# Refining a minibinder against a Pseudomonas immunity protein

The target is the Immunity protein 30 domain-containing protein from Pseudomonas.

Target sequence: MTSISDTFDQLCVLVALSYDETGDGGFESRLLDILKLVKSHPQARDLFVEKFKIMLSSRVTPLEVVEFCMRELQWEEVKCFALALYQPSINPRSHALAGLISVYEEVWPDEDLYRYYCDRSL

Starting binder sequence: SEEELYEEYIKYKMAHKRAARKLEDAVEEGKISLEEFFKAMEELERELPKFEEAYERRQAELAAQ

The predicted pose of the binder on its target:
Amino acid sequence: MTSISDTFDQLCVLVALSYDETGDGGFESRLLDILKLVKSHPQARDLFVEKFKIMLSSRVTPLEVVEFCMRELQWEEVKCFALALYQPSINPRSHALAGLISVYEEVWPDEDLYRYYCDRSL
Amino acid sequence: SEEELYEEYIKYKMAHKRAARKLEDAVEEGKISLEEFFKAMEELERELPKFEEAYERRQAELAAQ
């Protein structure tokens, strides 16, 4: 029997594998699976917040998982943690964190990577 | 086709992100200095707008066909 926490972690492994394998490789669909899991379990918000915060400082899972989910969810706990880590003169991760922080603003430069967020249907 | 152009654009943009990630890994692992990281990252970031302009031009050309 697989817990919600284990399911989340397994999906993140799949995202990490597709990130390194090149191309679109199903990357967006795996991100969407994570978002759907989170949205379908609102009672587990605290669990997911902790998962996302760990990803902000860990290099194991692509930060795009957090970006994709937070663009829709807009969770302040995750935003505040990202802002605390953002130190552009000393933290090399700050460049990537700036991208994440932008999902809380009107313009997110990476929005055009994702059909789910940009209205780019054919 | 527009779909094939979009897929090419996504592949490039993802490759650009992977390159940035590798620079972060290199500085974290001590293989390059922080100064070298900022120089390399700045160079990498200059390439993306050029590619985006080329993509937009090719997209406009296809839409005009």
């Amino acid at each position: 029997m697989t817990s919600i926490s284990d399911t989340f972690d397994q999906l993140c492994v799949l995202v990490a594998l597709s990130y390194d394998e090149t191309g679109d490789g199903g990357f967006e669909s795996r991100l969407l699976d994570i978002l759907k899991l989170v949205k379908s379990h609102p009672q587990a918000r605290d669990l997911f917040v902790e998962k996302f915060k760990i990803m902000l400082s860990s290099r194991v899972t692509p930060l795009e998982v957090v970006e994709f989910c937070m663009r829709e969810l807009q969770w302040e706990e995750v935003k505040c943690f990202a802002l605390a880590l953002y130190q552009p003169s000393i933290n090399p991760r700050s460049h990537a964190l700036a991208g994440l922080i932008s999902v809380y603003e009107e313009v997110w430069p990476d929005e055009d990577l994702y059909r789910y967020y940009c209205d780019r249907s054919l | 086709s527009e779909e094939e152009l979009y897929e090419e654009y996504i592949k490039y943009k993802m490759a650009h992100k992977r390159a940035a990630r590798k620079l972060e890994d290199a500085v974290e692992e001590g293989k390059i200095s922080l100064e070298e990281f900022f120089k390399a990252m700045e160079e990498l970031e200059r390439e993306l707008p050029k590619f985006e302009e080329a993509y937009e031009r090719r997209q406009a050309e296809l839409a005009a066909q």

All structures and outcomes here are computed predictions, unconfirmed by experiment.

## Round 1

The binder receives Tyr6→Phe in helix 1 and Phe37→Asn in helix 2, and predicted affinity decreases. Tyr6 hydrogen-bonds to the backbone of target Asp112, while Phe37 rests against target Pro92. Losing either the hydroxyl or that nonpolar contact could be responsible, but the variant cannot be placed reliably on the target. The starting design stays.

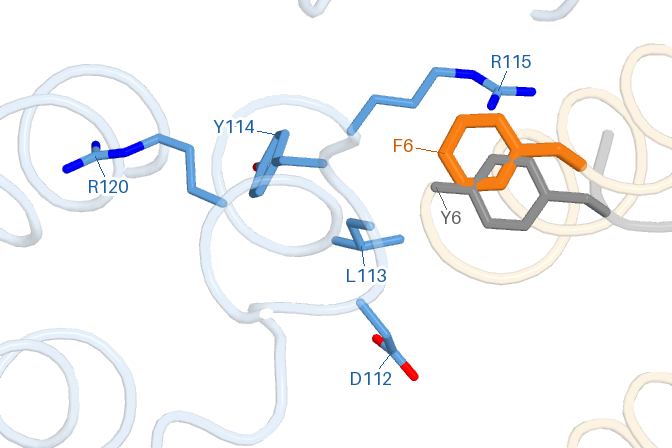
Tyr6→Phe near target Asp112 and Arg115, with the old side chain gray, the new one orange and target residues blue. Throughout, dashed lines are the polar contacts of just the one model drawn; the text goes by what most predictions agree on, which may be fewer bonds.

## Round 2

Glu28→Arg, in binder helix 1, is favored by the calculation and is carried forward. Both side chains lie against target Arg59, and arginine brings like charges together, so this contact does not explain the gain. The benefit may be indirect: binder Lys17 gains a salt bridge to target Glu67, and binder Glu24 settles against target Pro92.

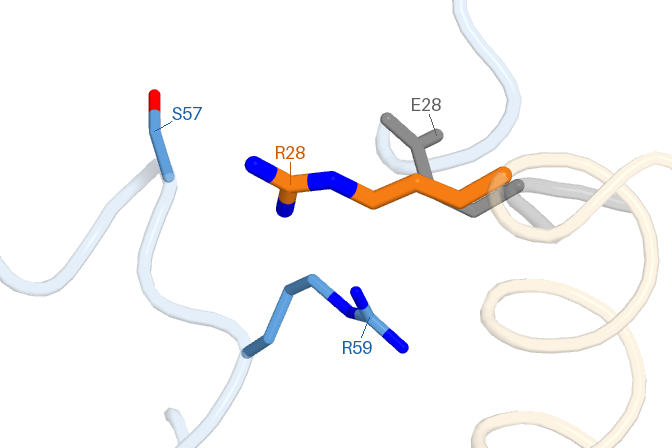
Glu28→Arg beside target Ser57 and Arg59.

## Round 3

With Glu56→Arg in binder helix 2, predicted affinity is essentially unchanged. Neither side chain keeps in contact with the target, which probably explains why a full charge reversal matters so little. The change is not kept.

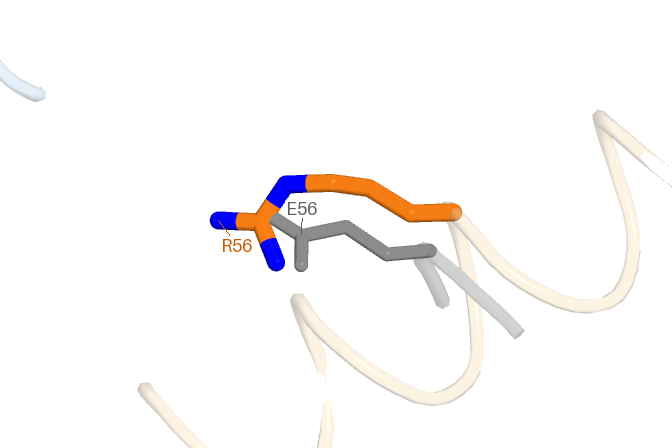
Glu56→Arg, with no target residue close enough to show.

## Round 4

Combining Glu24→Asp in binder helix 1 with Glu45→Leu in helix 2 is far inferior by the score. In the best design so far, Glu24 forms a salt bridge with target Arg93, and Glu45 hydrogen-bonds to target His95. Aspartate has a shorter reach and leucine's side chain cannot hydrogen-bond, so either could contribute. The variant yields no trustworthy arrangement and is dropped.

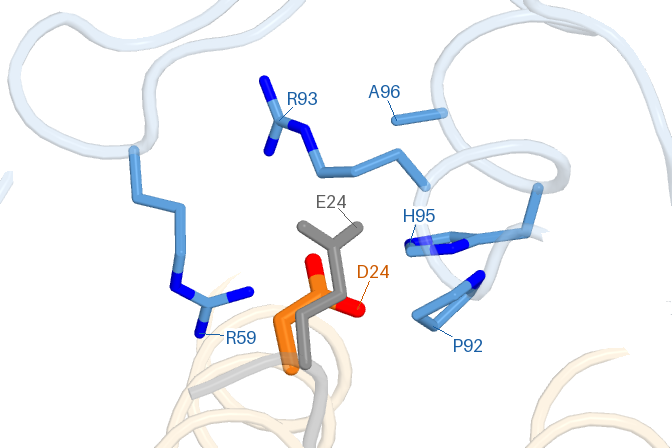
Glu24→Asp near target Pro92, Arg93 and His95.

## Round 5

Binder helix 1 takes Glu7→Lys, Ile10→Val and Met14→Phe, and predicted affinity increases. Met14 touches target Tyr19 and Phe27, whereas Phe14 nestles against target Phe27, Leu113 and Tyr114, a hydrophobic patch that plausibly suits a ring. Val10 only grazes target Leu113, on which Ile10 rested, and position 7 has no lasting contact either way.

Elsewhere, binder Arg18 gains a salt bridge to target Asp20, while binder Lys13 loses one to target Asp112. No single change can be credited, and all three carry forward.

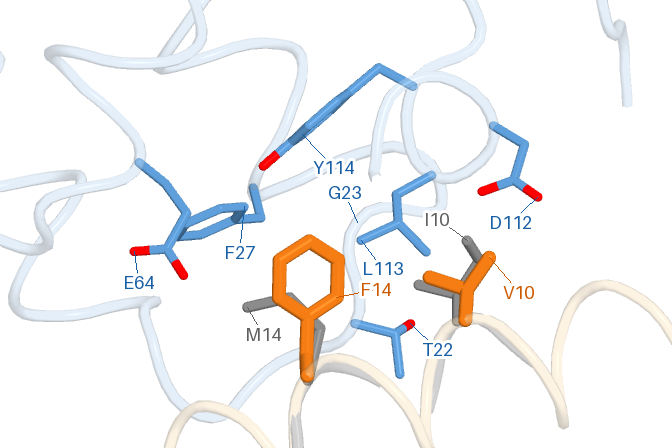
Met14→Phe and Ile10→Val among target Thr22, Gly23, Phe27, Leu113 and Tyr114.

## Round 6

The binder change Arg28→Met is disfavored by the calculation. Methionine still lies against target Arg59 and removes the positive charge near target Arg59 and Arg93. Relieving that apparent repulsion might be expected to help, so the contacts leave the result unexplained. Arg28 stays.

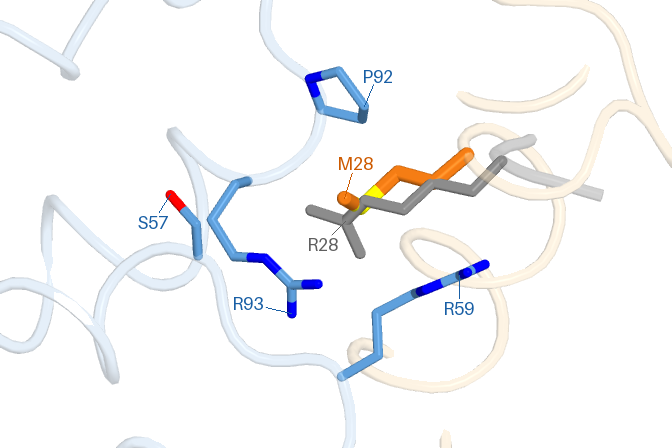
Arg28→Met near target Arg59 and Arg93.

## Round 7

When Val10→Asn, Glu24→Leu and Glu29→Thr enter binder helix 1, predicted affinity decreases sharply. Val10 makes only light contacts, but Glu24 and Glu29 pair with target Arg93 and Arg59, respectively. Removing both acids from this basic patch is a plausible cause, although the variant's position on the target is too uncertain to inspect. None is kept.

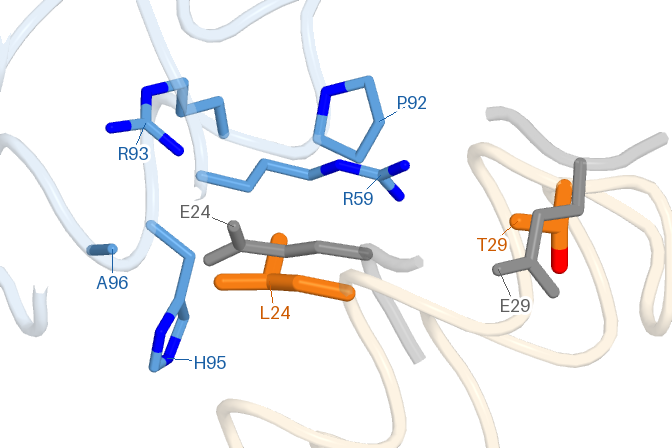
Glu24→Leu and Glu29→Thr near target Arg59, Pro92 and Arg93.

## Round 8

The binder pair Glu24→Ser and Glu29→Pro is strongly disfavored by the calculation and is discarded. Ser24 still touches target Pro92 but loses the salt bridge to target Arg93, and Pro29 gives up the one to target Arg59. Proline also lacks a backbone amide hydrogen and may disturb the helix, so charge and shape could both be involved.

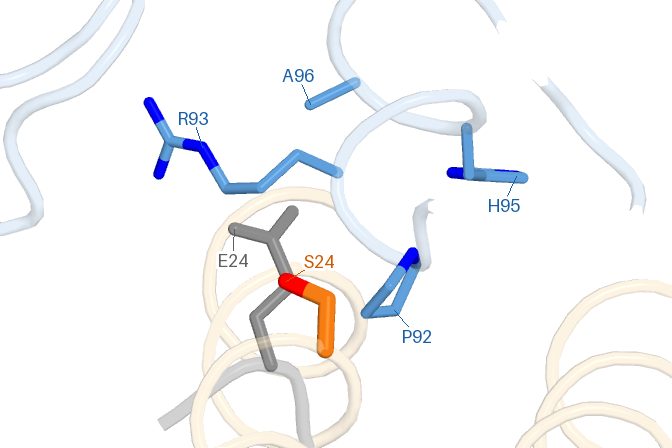
Glu24→Ser beside target Pro92 and Arg93.

## Round 9

Arg21→Ile, alone in binder helix 1, is far inferior by the score. Arg21 sits near the like-charged target Arg93, while isoleucine merely brushes target Arg59 and His95. These contacts do not account for so large a loss, though a long polar side chain may fit the site better than a short branched one. Arg21 is retained.

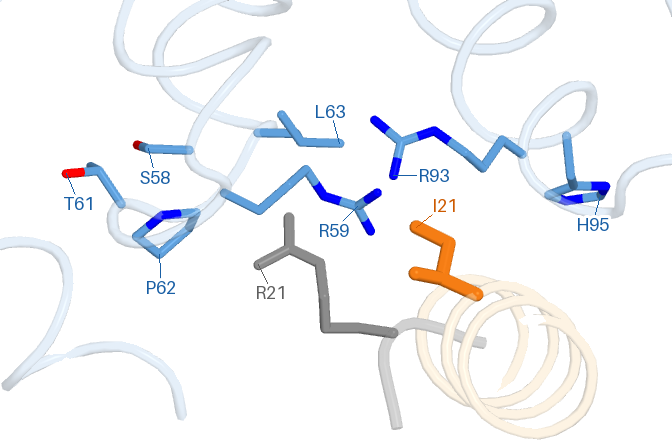
Arg21→Ile among target Ser58, Arg59, Arg93 and His95.

## Round 10

With Phe14→Val and Arg28→Glu in the binder, predicted affinity decreases steeply. Val14 touches target Tyr19 but loses the ring's contacts with target Phe27, Leu113 and Tyr114. Glu28 replaces a like-charge contact with a salt bridge to target Arg59, yet this does not rescue the design. An underfilled hydrophobic patch is a reasonable explanation, but the pair also undoes round 2. Neither change is kept.

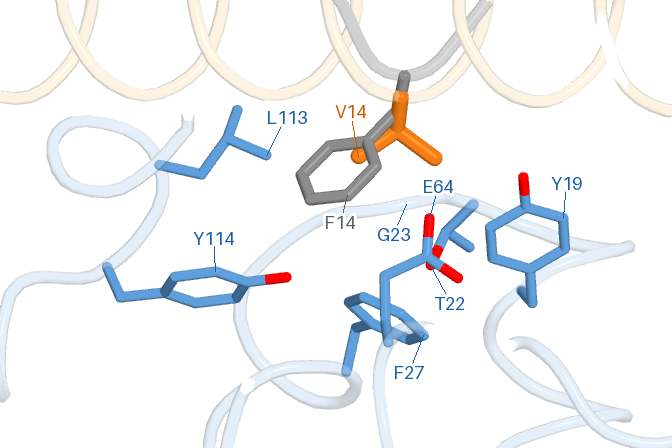
Phe14→Val among target Tyr19, Phe27, Leu113 and Tyr114.

## Round 11

Lys11→Arg in binder helix 1 is neither favored nor disfavored by the calculation. Both side chains are positive and only skim target Thr22, consistent with a conservative change at the edge of the interface. Lys11 remains.

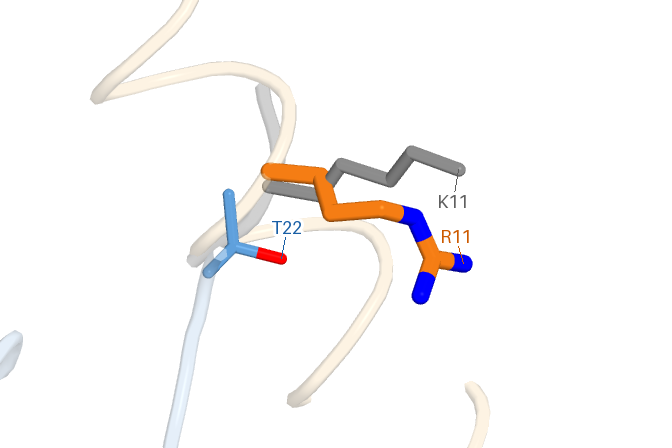
Lys11→Arg next to target Thr22.

## Round 12

Together, the binder changes Glu24→Gln and Glu29→Thr are much inferior by the score and are dropped. Gln24 makes only glancing contacts around target Pro92 and Arg93, with no salt bridge, and Thr29 no longer holds target Arg59. Since glutamine is about the size of glutamate, lost charge is the likely problem, although the two positions cannot be separated.

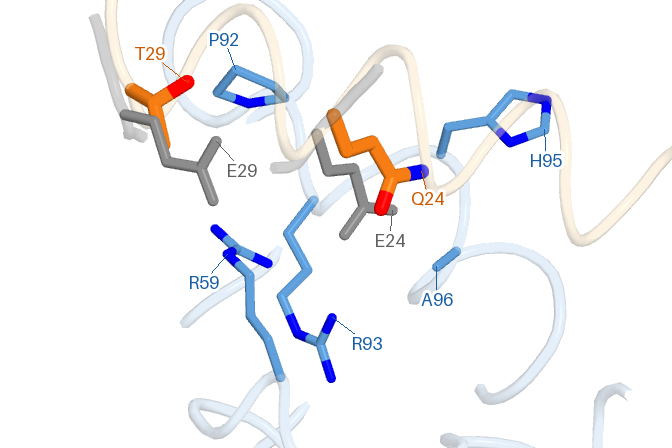
Glu24→Gln and Glu29→Thr near target Arg59, Pro92 and Arg93.

## Round 13

Arg18→Met in binder helix 1 leaves predicted affinity about level. Methionine stays against target Tyr19 but loses the hydrogen bond to its backbone and the salt bridge to target Asp20. Those polar contacts apparently add little, perhaps because water competes for them. The best design so far keeps Arg18.

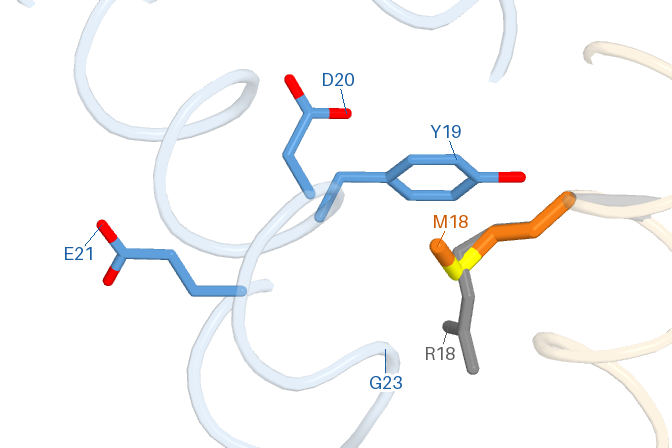
Arg18→Met beside target Tyr19 and Asp20.

## Round 14

Glu3→Pro and Lys13→Leu in binder helix 1, with Phe38→Leu in helix 2, are heavily disfavored by the calculation. Beforehand, Glu3 touches target Leu122, Lys13 pairs with target Asp110, and Phe38 leans on target Ser89. Afterward, no dependable binding geometry emerges. Helix distortion, lost charge or reduced packing could each contribute, and all three changes are discarded.

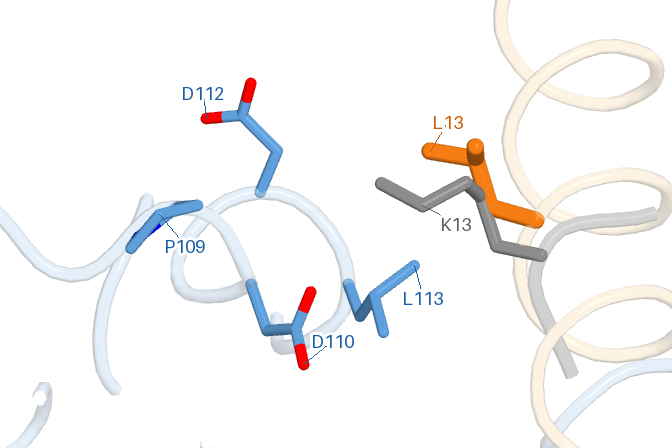
Lys13→Leu near target Asp110, Asp112 and Leu113.

## Round 15

On its own, the binder change Lys13→Val is roughly equal by the score. Valine keeps the contact with target Leu113 but loses the salt bridge to target Asp110, and binder Lys17 loses its bridge to target Glu64. A charge at position 13 thus seems dispensable, so its loss alone is unlikely to explain round 14. The change is not adopted.

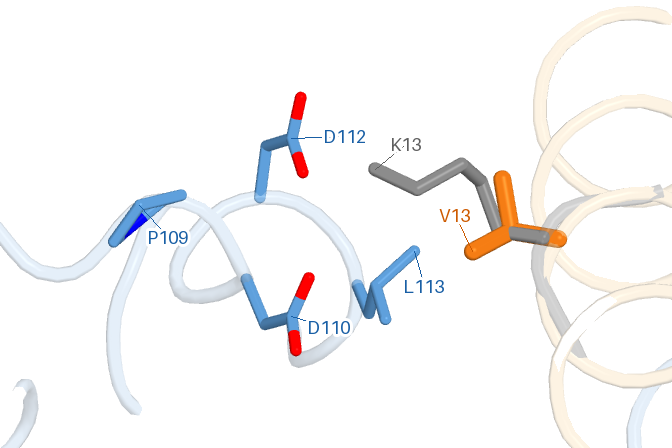
Lys13→Val near target Asp110 and Leu113.

## Round 16

The binder takes Arg28→Glu in helix 1 and Met41→Ile in helix 2, and predicted affinity holds about steady. Position 28 still lies against target Arg59, and position 41 against target His95. Unless Ile41 compensates, glutamate at 28 is tolerated here, which points toward Phe14→Val as the main cost in round 10. The best design so far is unchanged.

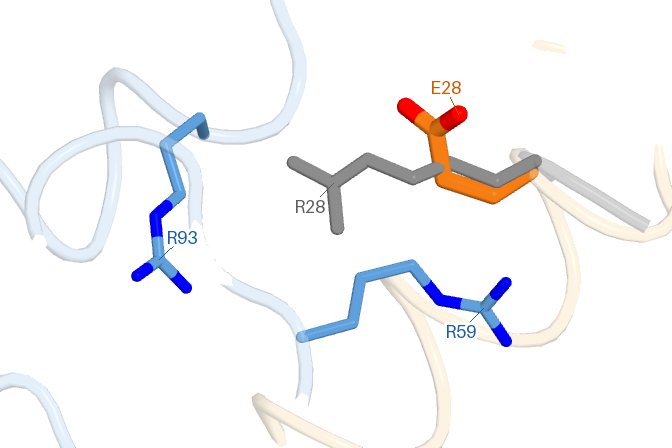
Arg28→Glu near target Arg59 and Arg93.

## Round 17

Lys13→Arg with Lys17→Tyr, both in binder helix 1, is superior by the score, and both are kept. Lys13 pairs with target Asp110, whereas Arg13 bridges target Asp110 and Asp112 while still touching Leu113. Tyr17 trades lysine's salt bridges to target Glu64 and Asp110 for a hydrogen bond and close packing with Asp110. Arginine's broad charged group and tyrosine's hydroxyl plausibly suit this acidic stretch, but their separate shares are unknown.

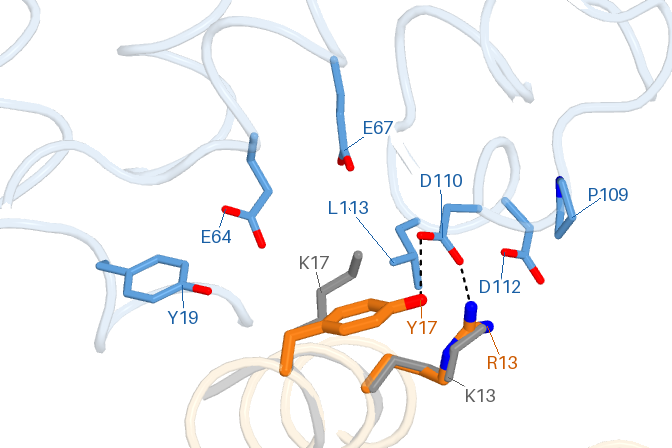
Lys17→Tyr and Lys13→Arg near target Glu64, Asp110, Asp112 and Leu113.

## What this target wants from a binder

The best design overall comes from round 17 and is far superior to the start by the score. It carries Glu7→Lys, Ile10→Val, Lys13→Arg, Met14→Phe, Lys17→Tyr and Glu28→Arg.

Final binder sequence: SEEELYKEYVKYRFAHYRAARKLEDAVREGKISLEEFFKAMEELERELPKFEEAYERRQAELAAQ

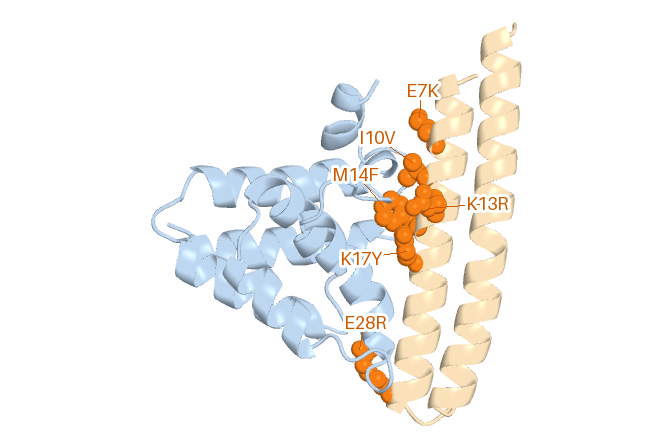
The final complex, with the target pale blue, the binder pale orange and side chains that differ from the start as orange spheres.

The predictions favor a binder whose first helix matches three target surfaces. An aromatic ring at binder position 14 covers the hydrophobic patch of target Phe27, Leu113 and Tyr114. Binder Arg13 and Tyr17, favored as a pair, meet the acidic target Asp110 and Asp112, alongside hydrogen bonds from binder Tyr6 and Tyr9. Acids at binder positions 24, 25 and 29 face the basic target Arg93 and Arg59. Helix 2 adds nonpolar contacts from Leu34, Phe37, Phe38 and Met41 around target Pro92 and His95.

The calculation also favors arginine at binder position 21 and, less consistently, at 28, despite nearby positive charges. Binder positions 11, 18 and 56 tolerate the changes tried, and 13 accepts valine. The predictions argue against isoleucine at 21 and, on the evidence of combined changes, against shrinking Phe14, replacing Glu24 and Glu29, altering Tyr6 together with Phe37, or putting proline into helix 1.